User: I have a minibinder designed against bacterial 6,7-dimethyl-8-ribityllumazine synthase. How does it sit on the target?

Starting design: MNYEGRKLTLEQLRAEFDRLVQAAEDEPSPSAMLDVRIAALRLLHALPGSEEYKAYKARFDALADRFEEEYLEAEEER

Target: MRKLAIVVSEFNSLITDKMLEGALEEAYAQGLKDSQICIKKVPGAVELPYAAKLLAETKEFDAIVLLGCVIRGETDHYDYVCDQVSYGTQKVMHQYNLPVIFGILTTHNKEQALERVGGKKGHKGKYSIQAAITMAKMKKDILEQGV

In silico complex, binder last:
Amino acid sequence: MRKLAIVVSEFNSLITDKMLEGALEEAYAQGLKDSQICIKKVPGAVELPYAAKLLAETKEFDAIVLLGCVIRGETDHYDYVCDQVSYGTQKVMHQYNLPVIFGILTTHNKEQALERVGGKKGHKGKYSIQAAITMAKMKKDILEQGV
Amino acid sequence: MNYEGRKLTLEQLRAEFDRLVQAAEDEPSPSAMLDVRIAALRLLHALPGSEEYKAYKARFDALADRFEEEYLEAEEER
Repeated sequence: MRKLAIVVSEFNSLITDKMLEGALEEAYAQGLKDSQICIKKVPGAVELPYAAKLLAETKEFDAIVLLGCVIRGETDHYDYVCDQVSYGTQKVMHQYNLPVIFGILTTHNKEQALERVGGKKGHKGKYSIQAAITMAKMKKDILEQGV
Repeated sequence: MNYEGRKLTLEQLRAEFDRLVQAAEDEPSPSAMLDVRIAALRLLHALPGSEEYKAYKARFDALADRFEEEYLEAEEER
């Protein structure tokens, strides 16, 4: 892997801060150097797909990881926000033929999100980095093998 | 500094952490705390298992705890 981009949402920062912690720890554990990791911040989860598009346009990255947290009951538009981010992420991935990892927690409350960033339900940030590396390797293997 | 994949020396990593901690103390925000988190992780990665590592981790943890108490409690009351 040459370079990885991570985009982290500022909204729900208690959760997204912990997501970023686990993501960076995993990237280092996988042998990535600081020079191979670009990190950008966005105001909220709805901005994640556009940031991914901008990063994909540079052609510098082998994968993009989006980190965010959307909690039901903080807005009247929970389902709408989740659909927007999911659709936007898929659109960028297909448009640029590039792994764009949906590392976004969508939960009913903050306690459920905390369980998934180092609690009893694992770590979404860590798993998102693992997925990014796996998909970048799969793309390279398939396209170089001509299958 | 937006960690655009630049390689920093250990001295530069220390200076950046100190600068961003001061900025977050002067004007607390989610953006400022994420900047400190990034700087902390890069510095701590360069310092695994040292007494300096423990000192920097304690400084970050204390700042993060205070931010949670002061900023996020105010946000919940809105």

Model: The structures and outcomes here are all computed, not measured. The binder lays its second helix across a target helix and the neighbouring strands. Binder Leu34 rests against target Val8, Glu10, Asp17 and Lys41, while binder Ile38, Leu41 and His45 cover target Leu20, Leu24 and Tyr28, respectively.

Salt bridges join binder Arg37 to target Asp17 and Glu21, binder Asp35 to target Lys41, binder Arg42 to target Asp34, and binder Glu4 to target Lys40. The third helix leans on target Leu14. This design is the first parent, meaning the best so far, on which new mutations are made.

User: Would G5Y be a step backward for this binder?

Model: Yes, predicted binding worsens. Gly5, in the binder's opening loop, only grazes target Ser35, and with tyrosine there the binder cannot be placed reliably. The loop may need glycine's small size or backbone freedom.

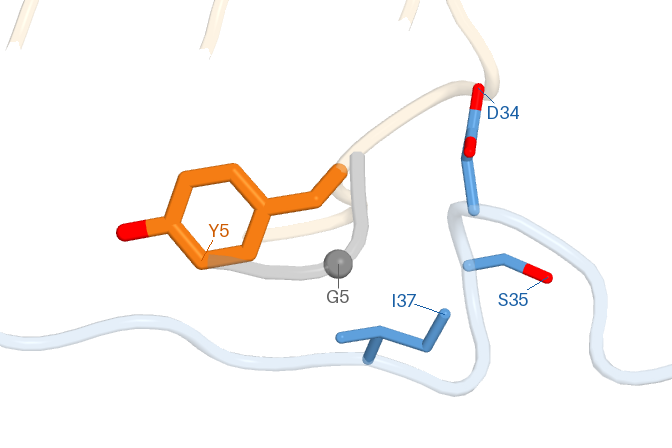
G5Y laid onto the parent's pose, with the old side chain gray, the new one orange, and target Asp34, Ser35 and Ile37 blue. The close-ups each come from a single predicted structure, whose polar contacts are dashed; the description keeps to bonds found in a majority of the models.

User: Evaluate G5S: better binder, worse binder, or equivalent?

Model: A worse binder, as modelled. The light touch on target Ser35 again gives way to an uncertain pose. Since even serine is unfavorable, backbone freedom may matter more than bulk alone. Gly5 stays.

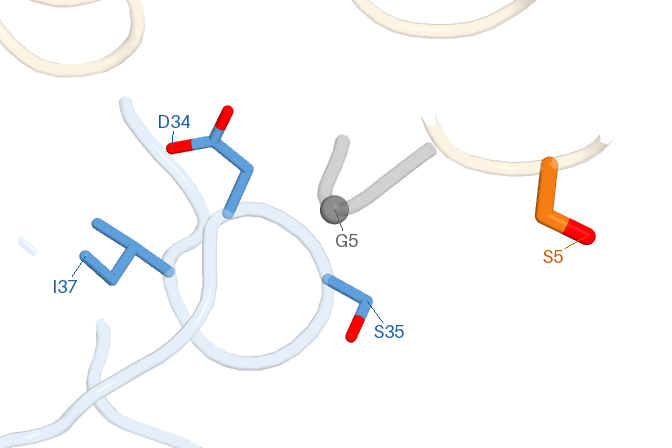
G5S laid onto the parent's pose, near target Asp34, Ser35 and Ile37.

User: Choose one label for P30A: beneficial, detrimental, or neutral.

Model: Neutral, by prediction. Pro30, on the binder's second helix, lies against target Glu10 and Ser13. Alanine keeps only the Glu10 contact, suggesting that the other contributes little. The parent is unchanged.

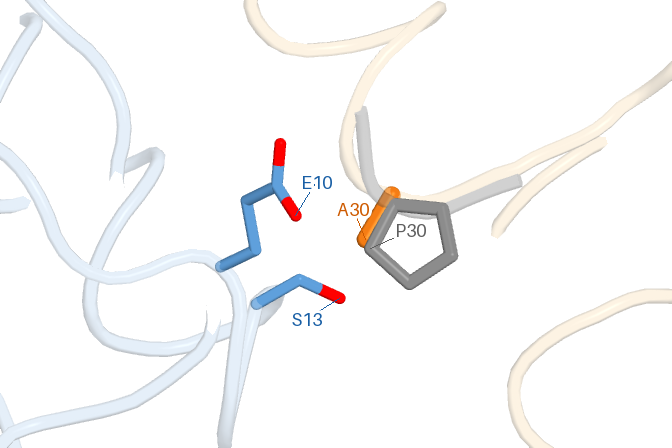
P30A with target Glu10 and Ser13.

User: Would R37Q+E68K be a step backward?

Model: Yes, expected binding worsens sharply, and no dependable pose emerges. Glutamine lacks the charge that pairs binder Arg37 with target Asp17 and Glu21, while E68K reverses a third-helix charge beside target Leu14. Losing the salt bridges is a plausible cause, but neither mutation is isolated.

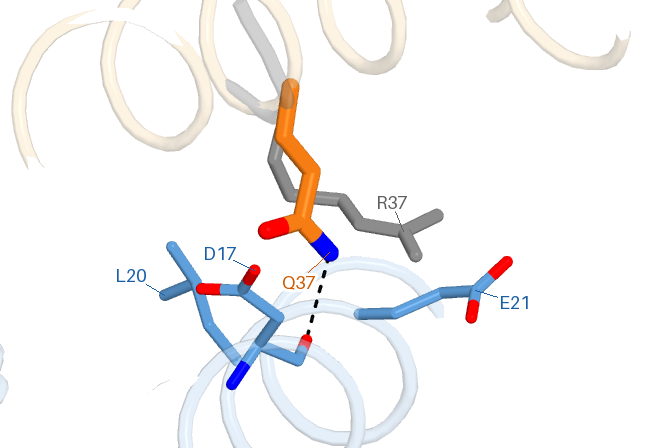
R37Q with target Asp17, Leu20 and Glu21.

User: Does N2E make a better, worse or equivalent binder?

Model: An equivalent one, in the predictions. Binder Asn2, in the opening loop, has no lasting contact, whereas glutamate forms a salt bridge with target Lys40. An ion pair on a flexible end may barely repay the cost of shedding water and holding still. It is not carried forward.

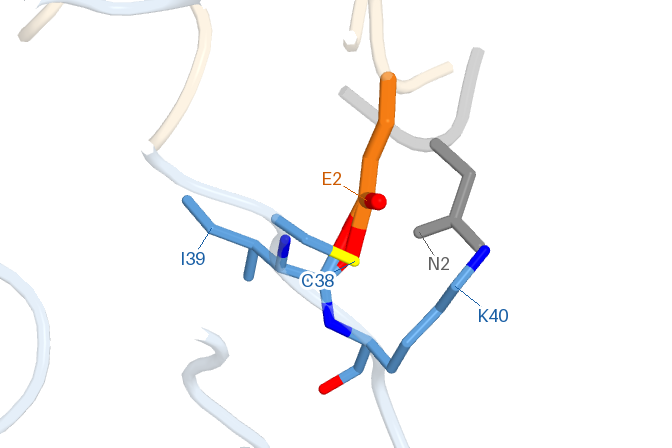
N2E with target Cys38, Ile39 and Lys40.

User: Which label fits E4D+A40I: beneficial, detrimental, or neutral?

Model: Beneficial for computed binding, so this design becomes the parent. Shortening binder Glu4 to aspartate trades its salt bridge with target Lys40 for a glancing contact with target Ile37. Binder position 40, on the second helix, makes no consistent contact before or after. These contacts do not explain the gain, and neither mutation can take the credit alone.

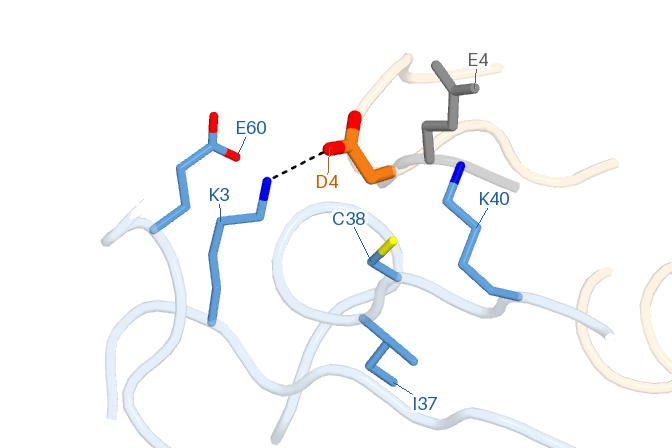
E4D with target Ile37, Cys38 and Lys40.

User: Would N2D+R37Q set the new parent back?

Model: Yes, predicted binding is far worse, with no trustworthy pose. In the parent, binder Asn2 now rests on target Lys40, and binder Arg37 still bridges target Asp17 and Glu21. This is another large loss involving R37Q, which suggests the acidic pair needs a positive partner, though N2D may contribute.

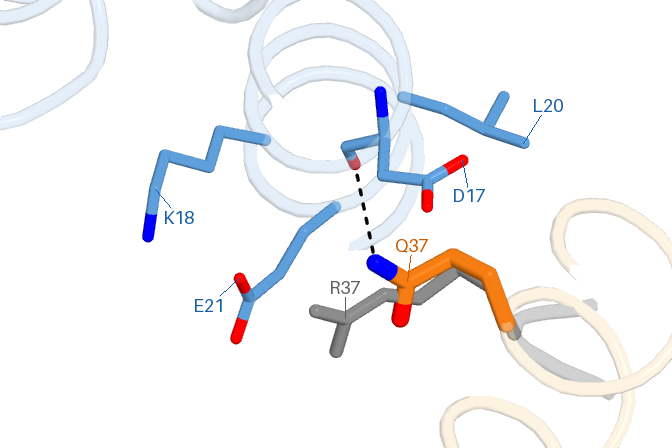
R37Q with target Asp17, Lys18, Leu20 and Glu21.

User: Evaluate G5M+L34A: better, worse, or equivalent?

Model: Far worse, as modelled, and the binder's placement becomes uncertain. Methionine replaces the loop glycine that skims target Asp34 and Ser35. Alanine removes most of the binder Leu34 side chain from among target Val8, Glu10, Asp17 and Lys41. A less flexible loop and lost packing could both matter.

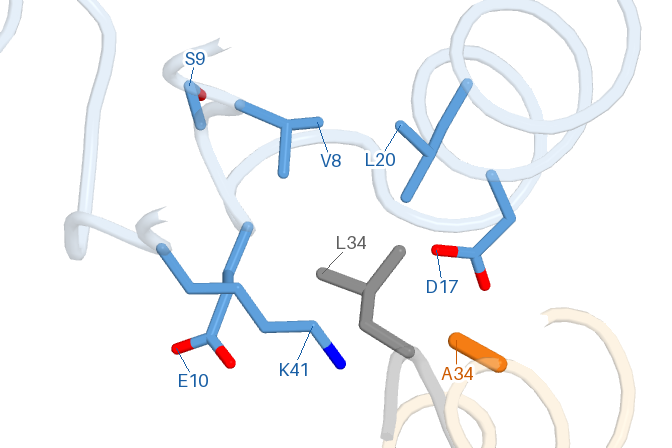
L34A with target Val8, Glu10, Asp17 and Lys41.

User: Is L34I beneficial, detrimental, or neutral?

Model: Neutral for predicted binding. Isoleucine keeps leucine's contacts with target Glu10 and Lys41 but loses those with Val8 and Asp17. An equally sized hydrophobic side chain apparently serves well enough despite branching differently. The parent keeps Leu34.

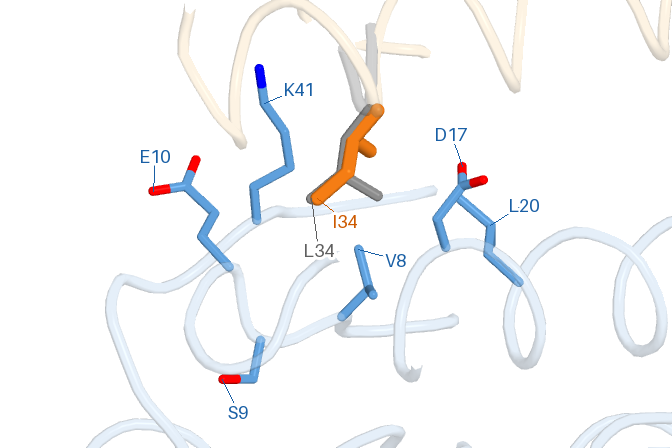
L34I with target Val8, Glu10, Asp17 and Lys41.

User: Would R37A+R42Y be a step backward?

Model: Yes, a large one in computed binding, leaving no reliable pose. Neither replacement on the second helix can make the old salt bridges, from binder Arg37 to target Asp17 and Glu21 and from binder Arg42 to target Asp34. Lost charge pairing probably hurts, but each mutation's share is unknown.

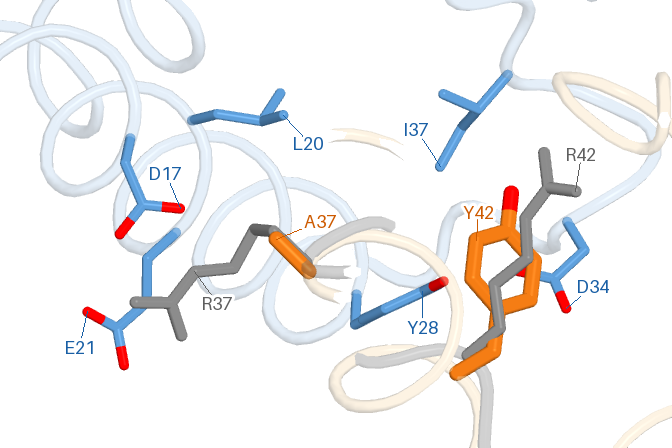
R37A+R42Y laid onto the parent's pose, near target Asp17, Glu21, Tyr28 and Asp34.

User: Evaluate K7E: better binder, worse binder, or equivalent?

Model: A better binder, by prediction, and the new parent. Binder Lys7, in the opening loop, has no stable partner on the target. Glutamate settles against target Ser35 and hydrogen bonds to both its side chain and its backbone. A carboxylate accepts hydrogen bonds that lysine's side chain cannot, and these seem to outweigh repulsion from nearby target Asp34.

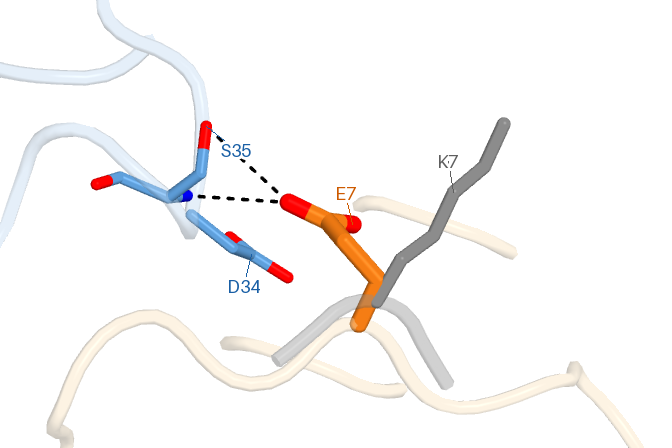
K7E with target Asp34 and Ser35.

User: Choose one label for L41Q: beneficial, detrimental, or neutral.

Model: Strongly beneficial for modelled binding, so it joins the parent. Binder Leu41, on the second helix, touches target Glu21, Leu24 and Glu25, and glutamine keeps the first two. No new contact explains so large a gain. One possibility is that a neutral, polar tip suits the acidic surroundings, while glutamine's carbon stem still covers target Leu24.

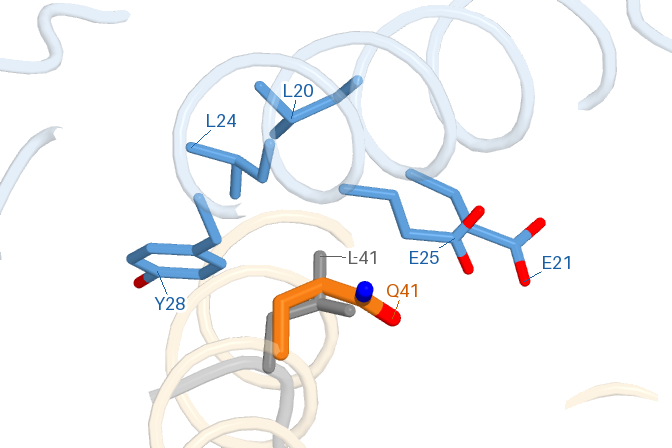
L41Q with target Glu21, Leu24 and Glu25.

User: Would Q41I be a step backward?

Model: Yes, predicted binding worsens. Isoleucine retains the contacts with target Glu21 and Leu24 and adds Tyr28, yet it puts a purely hydrophobic group back beside the glutamates. That fits the idea that polarity matters more here than extra contact. Gln41 stays in the binder.

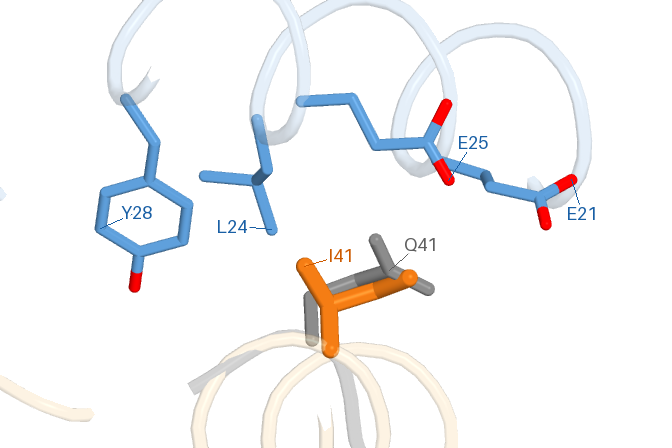
Q41I with target Glu21, Leu24, Glu25 and Tyr28.

User: Is the M1Q design better, worse, or equivalent?

Model: Equivalent, as computed. Binder Met1 has no persistent contact, and glutamine only brushes target Ile39, Lys40 and Lys41. Such light contact at the chain's tip probably adds little, and the parent stands.

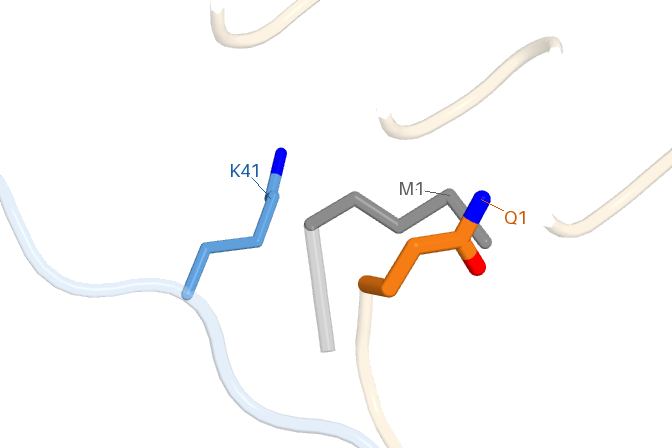
M1Q with target Lys41.

User: And M1G+Q41I: beneficial, detrimental, or neutral?

Model: Detrimental to expected binding. Glycine at the binder's previously unengaged tip just grazes target Lys41. Binder Ile41 keeps target Leu24 but exchanges Glu21 for Glu25 and Tyr28, and binder Glu68 loses its contact with target Leu14. Q41I is already unfavorable alone, so it could account for the result without M1G.

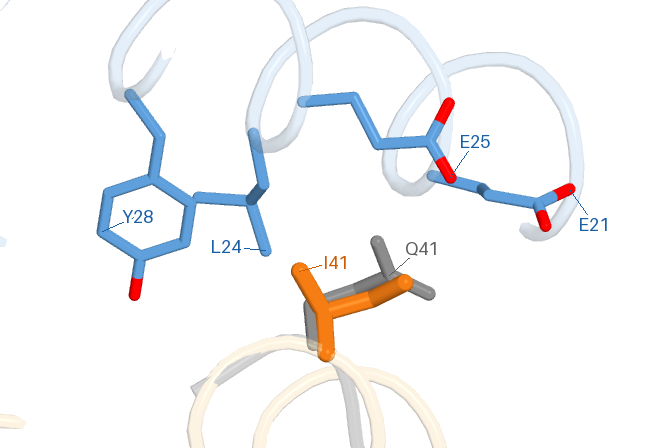
Q41I with target Glu21, Leu24, Glu25 and Tyr28.

User: Would G5S+Q41R move this binder backward?

Model: Yes, predicted binding falls a long way. In this parent, binder Gly5 makes a backbone-to-backbone hydrogen bond with target Ser35. Serine instead rests against that residue and hydrogen bonds to target Lys3, while binder Asp4 gains contact with target Cys38. Binder Arg41 turns the contact with target Glu21 into a salt bridge, keeps Leu24 and reaches Tyr28.

The added contacts do not explain the loss. G5S is unfavorable on the starting design too, and arginine may fit less well than glutamine, but the effects cannot be separated here.

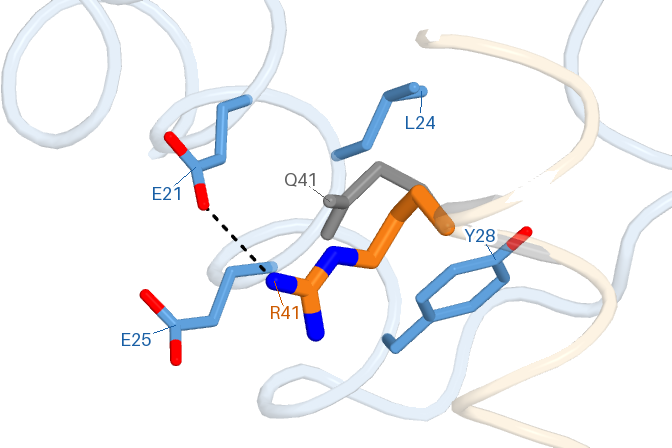
Q41R with target Glu21, Leu24, Glu25 and Tyr28.

User: Evaluate L34R: better binder, worse binder, or equivalent?

Model: A much worse binder, in the predictions, without a settled pose. Binder Leu34 neighbours acidic target Glu10 and Asp17, but also Val8 and positive Lys41. A long, charged side chain is probably hard to accommodate in that space, even with acids close by.

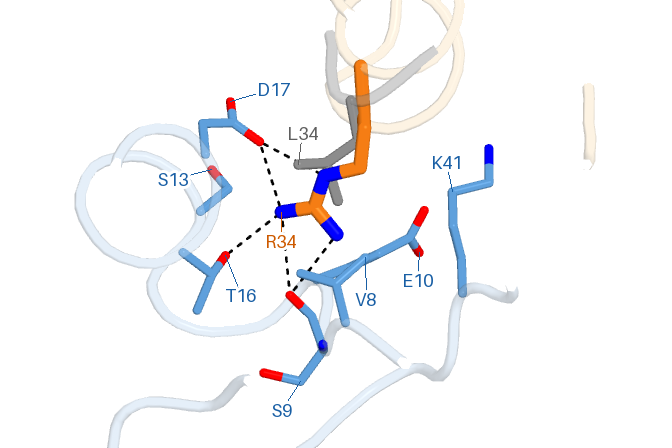
L34R with target Val8, Glu10, Asp17 and Lys41.

User: Which label fits L34F: beneficial, detrimental, or neutral?

Model: Strongly detrimental, as modelled. Phenylalanine keeps all of leucine's partners and adds target Ser9, Ser13 and Thr16. Elsewhere, binder Gln41 gains a hydrogen bond to the backbone of target Glu21, but binder Glu7 loses its packing against target Asp34 and its hydrogen bond to that residue's backbone. The ring may be too bulky, shifting how the whole binder sits.

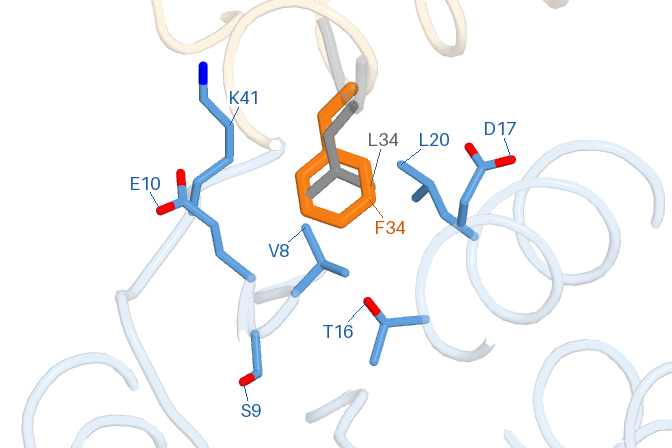
L34F with target Val8, Ser9, Glu10, Thr16, Asp17 and Lys41.

User: Would L34A alone be a step backward?

Model: Yes, computed binding worsens. Alanine reaches only target Lys41, giving up Val8, Glu10 and Asp17, and probably leaves the site underfilled. The parent retains Leu34.

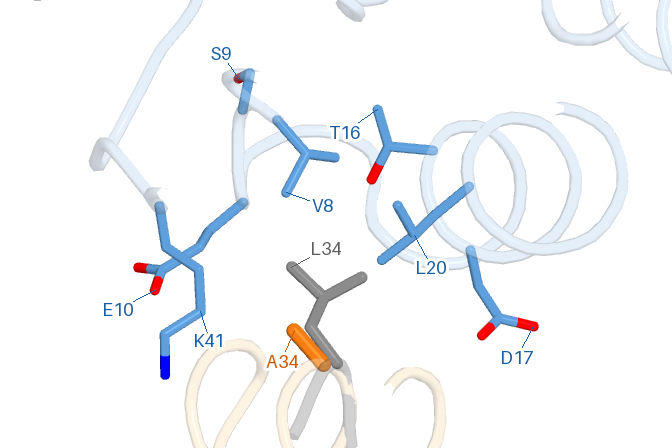
L34A with target Val8, Glu10, Asp17 and Lys41.

User: Which design is best overall?

Model: The one carrying E4D+K7E+A40I+L41Q. It is predicted to bind far better than the starting design, with a confidently modelled interface.

Final design: MNYDGRELTLEQLRAEFDRLVQAAEDEPSPSAMLDVRIAIQRLLHALPGSEEYKAYKARFDALADRFEEEYLEAEEER

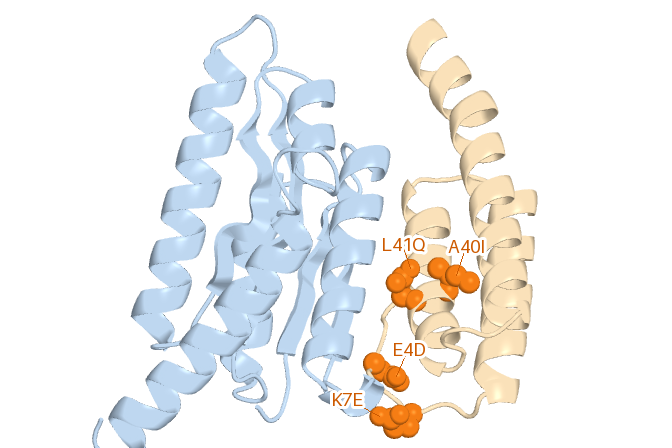
The whole final complex, with the target pale blue, the binder pale orange, and the side chains that differ from the start as orange spheres.

User: What does this target want from a binder?

Model: The predictions favor a helix with a medium-sized aliphatic side chain at binder position 34, either leucine or isoleucine, and neutral, polar glutamine at position 41 against target Glu21 and Leu24. They also favor keeping binder Arg37 opposite target Asp17 and Glu21, and possibly Arg42 opposite target Asp34, although that evidence comes only from paired mutations. Binder Ser31 and Asp35 supply polar contacts to target Lys41, and binder Ile38 and His45 cover target Leu20 and Tyr28, but no mutation tests them.

In the binder's opening loop, the predictions favor glycine at position 5 and a hydrogen-bonding glutamate at position 7, both engaging target Ser35. Binder Asp4 and Ile40 are supported only as a pair, and the single mutations at positions 1, 2 and 30 make little difference.

They argue against replacing binder Gly5, putting a tiny, aromatic or positive side chain at position 34, or making position 41 hydrophobic. Extra contacts alone are a poor guide, since predicted binding here seems to depend more on matching each site's size and polarity.